Designing a minibinder against a SnoaL-like protein

The target is a SnoaL-like domain-containing protein from Actinomycetota, possibly one domain of a longer chain. Its binding site combines a helix, several strands and nearby loops.

Target sequence: MSRENVEIVRRIYAAWVAGSPVESDLLDSEIEWVNPEDAVETGVRRGRGAFASVAESLGDTFGDLRVDFERFIDVGDRVVVIGTMRGHGRGSGIEIERRQGYVWTIRDGRAVRFEWFSDPGAALEAAGLDRDR

The starting binder has 71 residues and three helices: SNISYAEVYFIYVEAIDQGKGKTLEDKLKYAKELLAEEEAKKDGSKLNKLKIKALKDLIKLIEFRIKEKKQ

Predicted complex (target, then binder):
């Protein structure tokens, strides 16, 4: 059910906001955290441990880190999230505010892939949608 | 304040990736603009020095990635 996939994604973000570990049964053992090819630090990190480590590093770096959701789009086995990432550098106080797109791939009730995009249109395209949708 | 190199580096990675340009060449240009702005401040603070260091390291990384793509 497409509603179930969106709920899985919402629970992942809720754990991140709470500073809590994501429930391991929501994540595939080989889940990929994907930095897109055009990112300064492109690459793919694989596994629950690597996924948790990236999330922990972000939380250690940024206080009040959260995503203010604009849209959830359920497309087959994917959930596209359009939202604004907000927070501040814990040491510097520098505010961050980044409108982004996220693509979650869900299989058998588990997230198997997460990719972020600095351009929300790119996230839509990656999921096979029109950039203007 | 307990400002670290890692925090400053990550903030600039995010800023460069959020810029208007999508190519590595666009990102290099933006990183150089940010470095020039920071060097022009001449304030000598710990944060200023960390920003300059992080931006120089990011410029080297992006230059390396551009060379890698041309081979």
């Amino acid at each position: 059910m497409s509603r179930e996939n969106v709920e899985i994604v919402r629970r992942i973000y809720a754990a991140w906001v709470a500073g809590s570990p994501v429930e391991s049964d929501l994540l595939d053992s080989e889940i990929e955290w994907v930095n897109p090819e055009d990112a300064v630090e492109t690459g793919v990190r694989r596994g629950r441990g690597a996924f948790a480590s990236v999330a922990e590093s972000l939380g250690d770096t940024f206080g009040d880190l959260r995503v203010d959701f604009e849209r959830f789009i359920d497309v087959g086995d994917r959930v596209v999230v359009i939202g604004t990432m907000r927070g501040h550098g814990r040491g510097s106080g520098i505010e961050i505010e980044r409108r982004q797109g996220y693509v979650w791939t869900i299989r058998d009730g588990r997230a198997v892939r997460f990719e972020w995009f600095s351009d929300p249109g790119a996230a839509l395209e990656a999921a096979g949608l029109d950039r203007d949708r | 304040s307990n400002i670290s190199y890692a925090e400053v580096y990550f903030i600039y990675v995010e800023a460069i990736d959020q810029g208007k340009g999508k190519t590595l060449e666009d990102k290099l240009k933006y990183a150089k603009e940010l470095l020039a702005e920071e060097e022009a401040k001449k304030d000598g603070s710990k944060l200023n020095k960390l920003k300059i260091k992080a931006l120089k390291d990011l410029i080297k990384l992006i230059e390396f990635r551009i060379k890698e793509k041309k081979q």

The binder's first helix makes most of the initial contacts, reaching the target's G91 and S92 near one end, T61, F62 and I94 further along, and the loop around V40 near the other end. Structures and effects on binding all come from computation, with nothing measured in an experiment. Each mutant is made from the best design so far and compared with it, and edits always name binder residues.

The first mutant is E7S/I11Y/K22R. E7 hydrogen-bonds to the target's G91 and S92, I11 packs against its F62 and I94, and K22 forms a salt bridge with its D119 while lying near R131. The mutant ranks far worse, with no reliable bound arrangement. Serine may be too short for the hydrogen bonds, or tyrosine too bulky, but the effects cannot be separated.

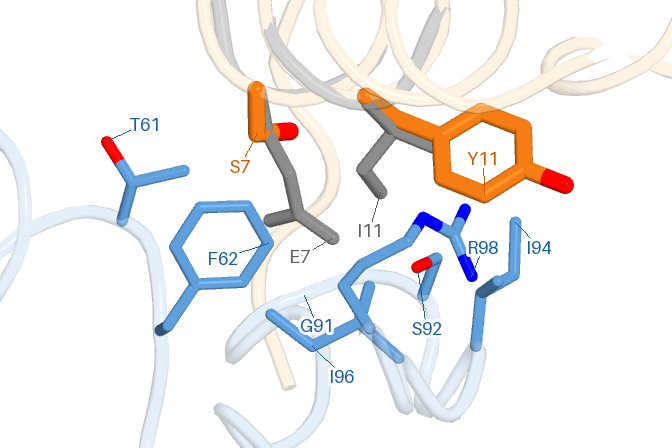
I11Y and E7S overlaid on the earlier design's pose near target F62, G91, S92 and I94, with old side chains gray, new ones orange and target residues blue. The close-ups each come from a single predicted structure, whose polar contacts are dashed; the text counts only contacts that most of the models share.

In F10E/I16M/L58F, the original F10 rests on the target's T61 and F62, I16 rests on its V40, and the binder's L58 grazes that same valine. The edits are predicted to be very harmful, and the binder finds no convincing placement. A charge against the target's aromatic F62 is one plausible cause.

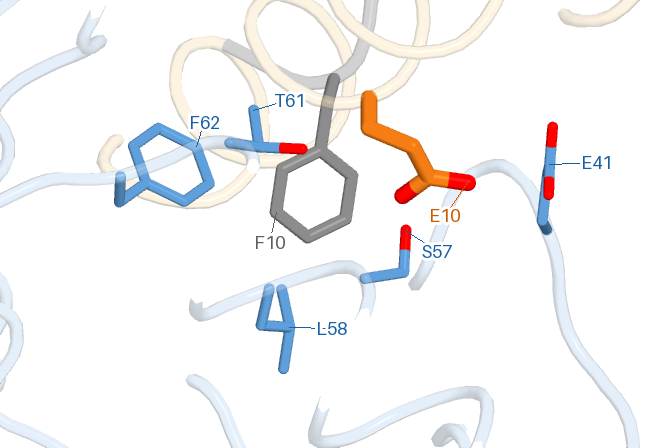
F10E beside target L58, T61 and F62.

Y12M changes a first-helix residue with no lasting target contact. It is predicted to improve binding and is carried forward. M12 makes no steady contact either, but the binder's E7 gains a hydrogen bond to the backbone of target R90, and its E14 gains packing and a salt bridge with target R98. The benefit seems indirect, perhaps through how the helix settles.

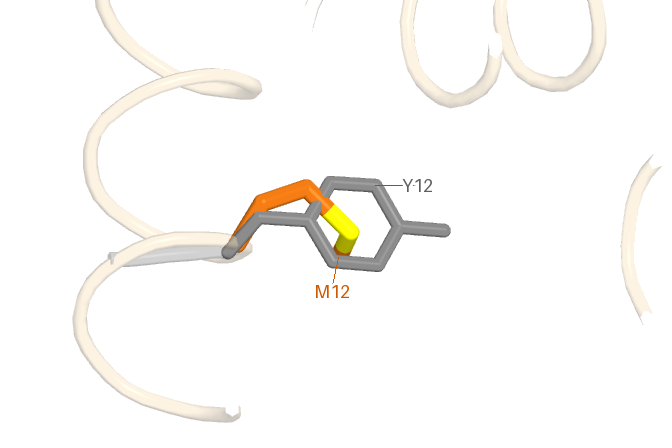
Y12M, with no target residue close enough to draw.

I3N/Q18H alters I3, a loop residue touching target S92, and Q18, which lies against target R98. The modelled interaction gets weaker. H18 adds contacts with the target's Q100 and S118, including a hydrogen bond to Q100, but N3 lets go, and the binder's Y9 and E14 lose packing. Those losses may outweigh the gain.

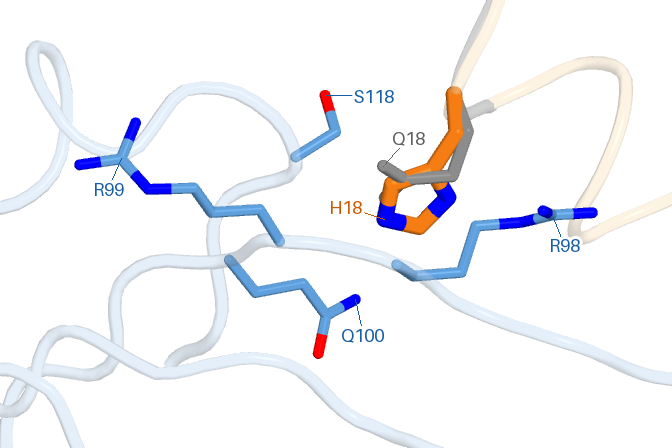
Q18H among target R98, Q100 and S118.

V13K/Q18M replaces V13, which packs against the target's V40 and E41, and Q18, the neighbor of target R98. This pair ranks much worse. K13 forms a salt bridge with E41 and M18 stays on R98, while the binder's F10 loses target T61. An attractive-looking charge pair evidently does not guarantee a better design.

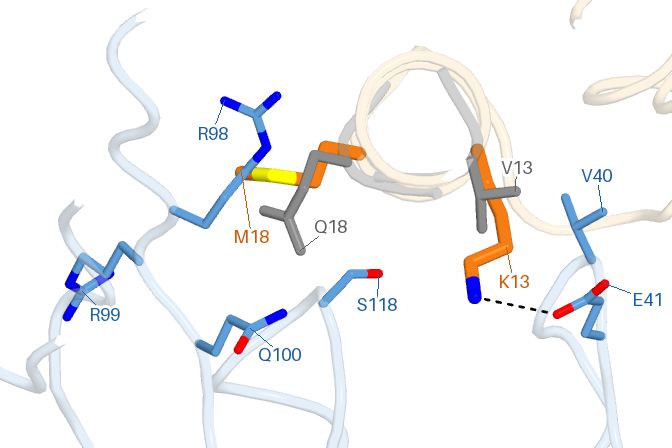
V13K and Q18M with target V40, E41 and R98.

Q18M alone tests the glutamine beside target R98. It is predicted to impair binding, although methionine touches the target's Q100 and S118 as well as R98. A nonpolar side chain may be poorly suited to these polar surroundings. The loss is smaller than with V13K included, suggesting that the lysine also carries a cost in this background.

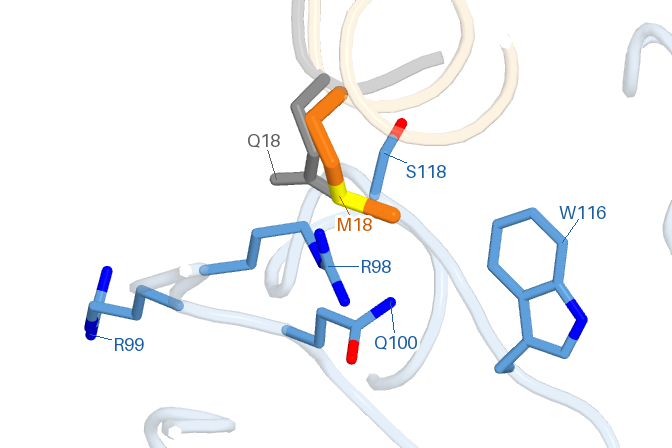
Q18M near target R98, Q100 and S118.

E7M replaces the glutamate that hydrogen-bonds to the backbone of the target's R90, G91 and S92, and to the S92 side chain. The mutant ranks far worse and has no trustworthy docking position. Methionine has similar reach but lacks the carboxylate, whose oxygens are well suited to accepting hydrogen bonds from a loop's backbone.

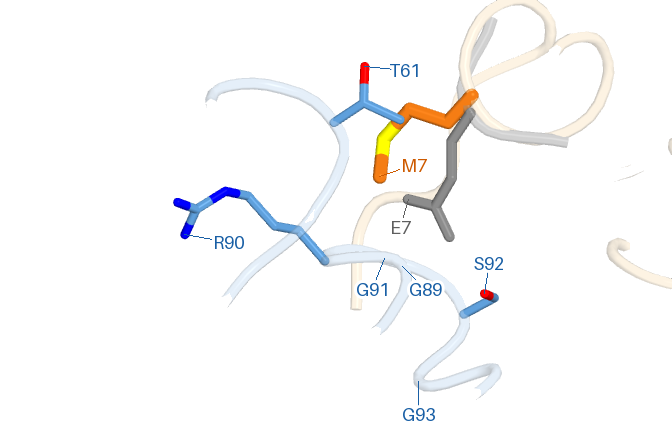
E7M overlaid on the earlier design's pose at target R90, G91 and S92.

E7T puts a small polar residue in place of that same loop-binding glutamate. It is predicted to be severely harmful, again leaving the complex uncertain. Polarity alone seems insufficient: a short side chain with a hydroxyl probably cannot reproduce the glutamate's network.

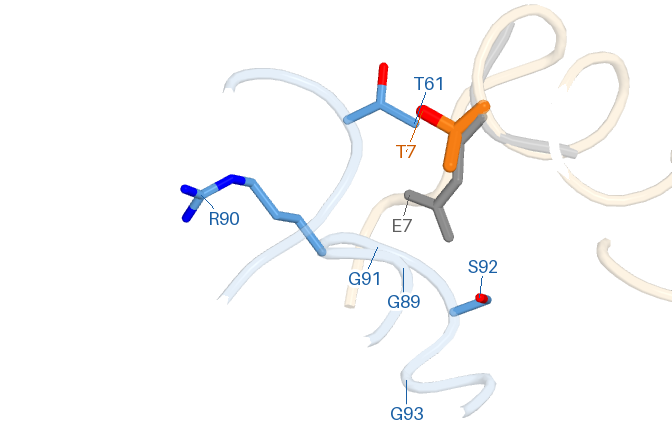
E7T overlaid on the earlier design's pose beside target G89, G91 and S92.

F10L/V13K/Q18M changes the residues facing the target's T61 and F62, its V40 and E41, and its R98, respectively. The combination is predicted to be harmless, with no gain to carry forward. L10 holds both T61 and F62, K13 pairs with E41, and M18 extends to target Q100 and S118, while the binder's E14 loses its salt bridge. Since V13K/Q18M fares badly, leucine appears to compensate, perhaps by preserving the T61 contact.

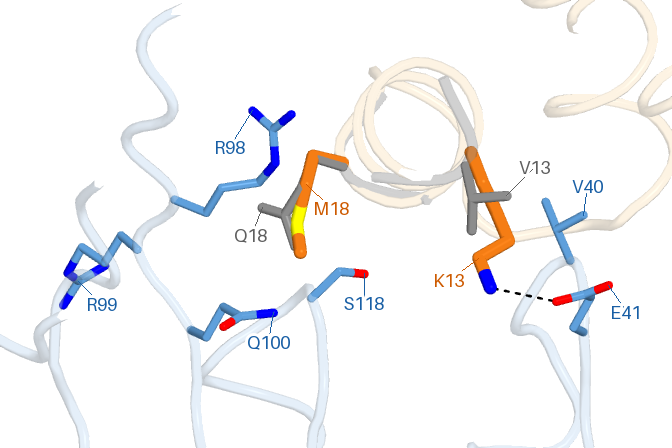
Q18M and V13K with target V40, E41, R98 and Q100.

L47Y edits a third-helix leucine that packs against target I94. The modelled interaction gets much weaker. Tyrosine still touches I94, but the binder's E7 loses its hydrogen bond to the backbone of target R90. The larger ring may disturb the fit near that loop, though the contacts only partly explain so large a drop.

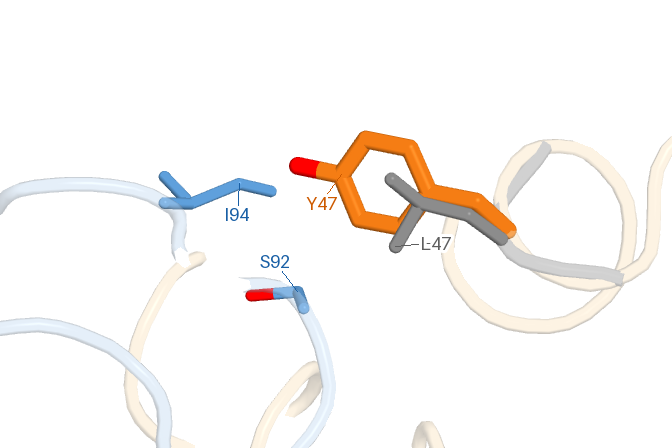
L47Y next to target S92 and I94.

E7L/K27F replaces the glutamate at the target's G91 loop and a second-helix lysine that hydrogen-bonds to the backbone of target D38. It ranks far worse, and no dependable complex emerges. Neither new side chain can make those hydrogen bonds, and the single edits at position 7 suggest that losing E7 would be enough.

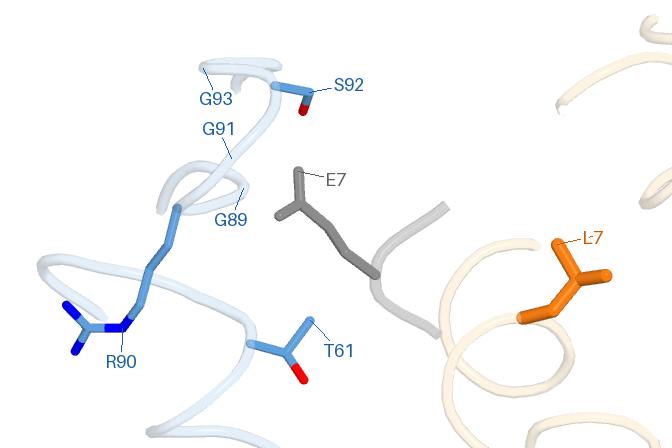
E7L overlaid on the earlier design's pose near target R90, G91 and S92.

In S1N/E14S/L58F, the binder's S1 and L58 only brush the target's G91 and V40, respectively, while E14 forms the salt bridge with target R98. The edits are predicted to impair binding greatly. S14 touches R98 without the charge pair, and F58 packs against V40. The binder's F10 shifts from target T61 toward L58 and M85, and its E7 loses target T61 and the R90 hydrogen bond. The cost may lie in this wider rearrangement, which cannot be assigned to one edit.

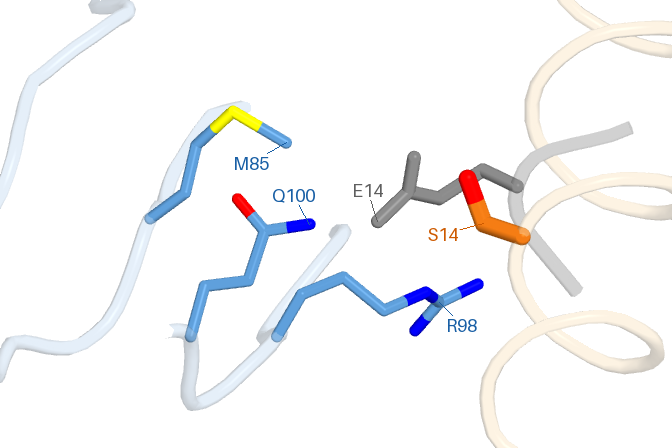
E14S with target M85, R98 and Q100.

I16W/L47R changes two hydrophobic contacts, I16 on target V40 and L47 on target I94. It ranks much worse, without a credible binding geometry. Tryptophan could crowd the valine, and arginine brings charge to a nonpolar partner; either might be responsible.

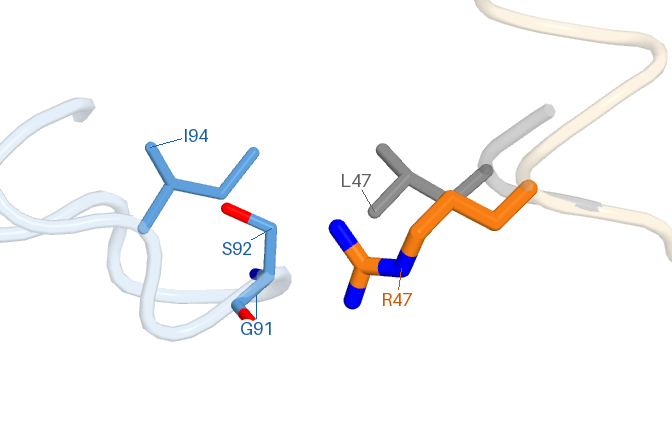
L47R overlaid on the earlier design's pose near target S92 and I94.

F10G/Q18F/K51I edits F10 on the target's T61 and F62, Q18 on its R98, and K51, which skims its I94. The modelled interaction is essentially unchanged, and the edits are left behind. G10 has no steady contact and I51 stays peripheral, while F18 spreads across the target's R98, Q100, W116 and S118. New packing there may offset the missing ring at position 10.

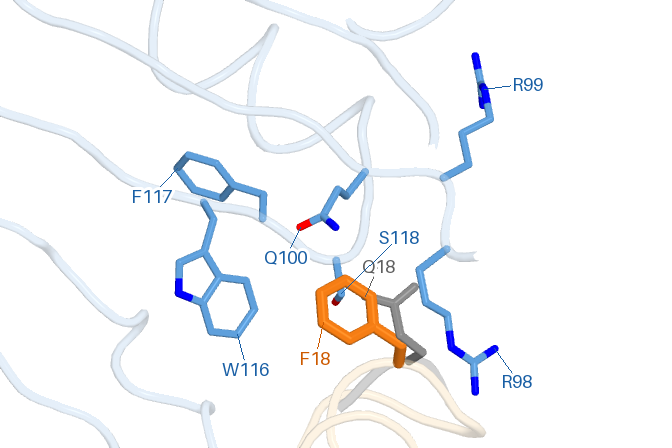
Q18F among target R98, Q100, W116 and S118.

F10Y/K22T adds a hydroxyl to the ring on the target's T61 and F62 and removes a lysine near its positively charged R131. The pair is predicted to be harmless but no improvement, so it is not kept. Y10 retains both contacts, and T22 just reaches target D38. Relieving the apparent repulsion brings no evident net benefit.

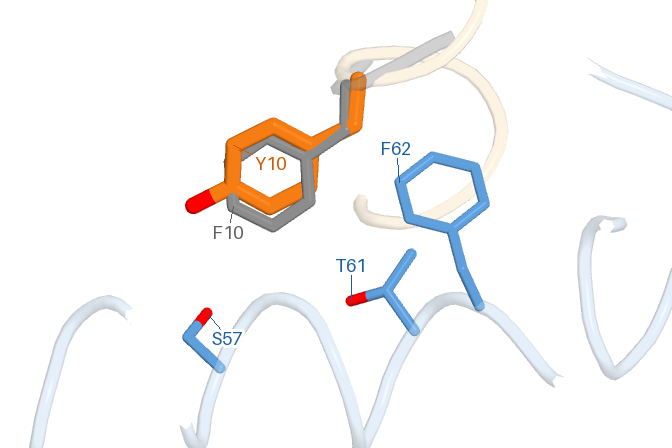
F10Y beside target S57, T61 and F62.

E14M/A15K/Q18M changes E14 and Q18, both against target R98, along with A15, which has no stable contact. The combination is predicted to be helpful and becomes the best design so far. M14 gives up the salt bridge and packs against the target's L58, F62 and M85. K15 touches target I94 and hydrogen-bonds to the E95 backbone, while M18 reaches target M85, I96, R98 and Q100. Broader hydrophobic packing probably repays the lost charge pair. Q18M alone ranks worse, so its value seems to depend on its neighbors, though no edit earns individual credit.

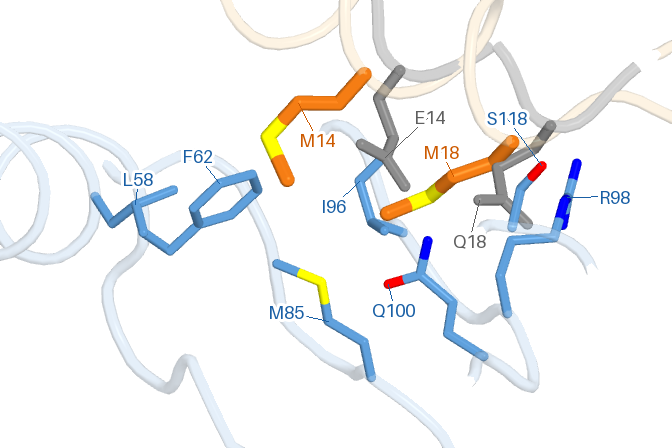
Q18M and E14M with target L58, F62, M85, I96 and R98.

V13K/D17S alters V13, on target V40, and D17, which packs against the target's A39, V40 and W116 and hydrogen-bonds to the V40 backbone. The modelled interaction gets stronger, and both edits are kept. K13 forms its salt bridge with target E41, and S17 preserves the backbone hydrogen bond. The binder's K27 now pairs with target D38, and its Y30 hydrogen-bonds to target R98. Adding a positive charge and removing a negative one plausibly suits this acidic loop, though the earlier V13K mutants show that context matters.

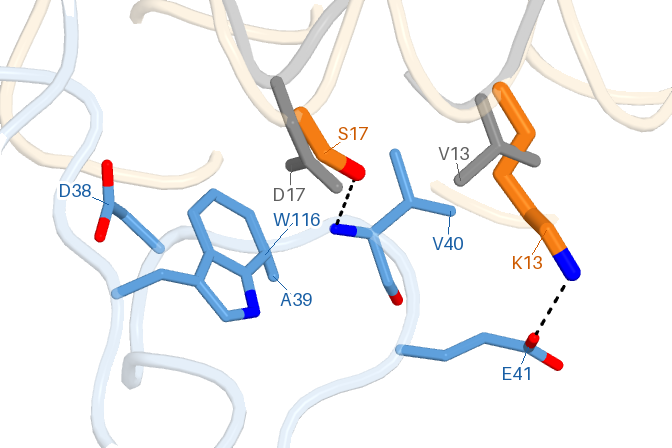
D17S and V13K at target D38, A39, V40 and E41.

S17F replaces the serine that touches target A39 and hydrogen-bonds to the V40 backbone. It is predicted to be strongly harmful. F17 packs against V40 but cannot supply the hydrogen bond, and the binder's K13, I16 and K27 all lose packing on that loop. The ring probably pushes the loop and binder apart.

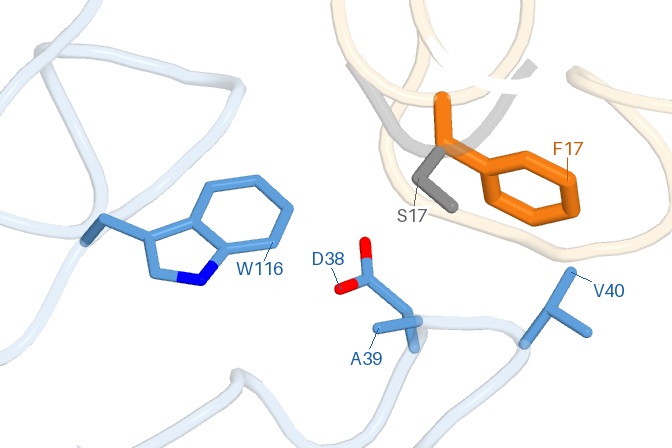
S17F near target A39, V40 and W116.

E7I/L24M changes the glutamate bonded to the target's G91 and S92, and a leucine at the fringe of its E37, D38 and A39. The mutant ranks far worse and cannot be placed reliably. As with the other replacements of E7, the missing carboxylate is the likeliest cause.

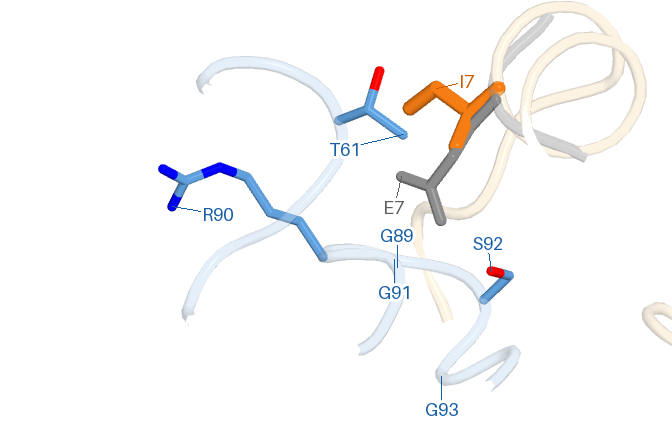
E7I overlaid on the earlier design's pose at target G89, G91 and S92.

The overall best design carries Y12M/V13K/E14M/A15K/D17S/Q18M. It ranks far better than the start, and its interface is predicted with confidence.

Final sequence: SNISYAEVYFIMKMKISMGKGKTLEDKLKYAKELLAEEEAKKDGSKLNKLKIKALKDLIKLIEFRIKEKKQ

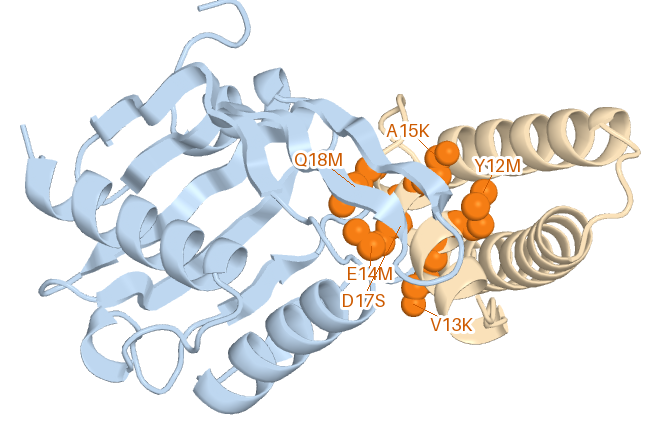
The final complex, with the target pale blue, the binder pale orange and side chains that differ from the start as orange spheres.

The predictions favor a binder whose first helix makes polar contacts at each end and hydrophobic ones between. Position 7 needs glutamate to grip the target's G91 and S92; every mutant replacing it loses a reliable pose. In the middle, the favored design sets I11, M14 and M18 against the target's patch of F62, M85, I94 and I96, with the methionines arriving together alongside K15. Position 10 is more forgiving, accepting leucine, tyrosine or even glycine in particular combinations.

At the target's acidic loop, the predictions favor a small hydrogen-bonding residue at position 17, paired with lysine at 13 for target E41, while K27 meets target D38. The aliphatic I16 and L47 are best left on target V40 and I94. Avoid a bulky ring at 17 or 47, and avoid judging V13K or Q18M by its new contacts alone, since the predicted value of each depends on the residues around it.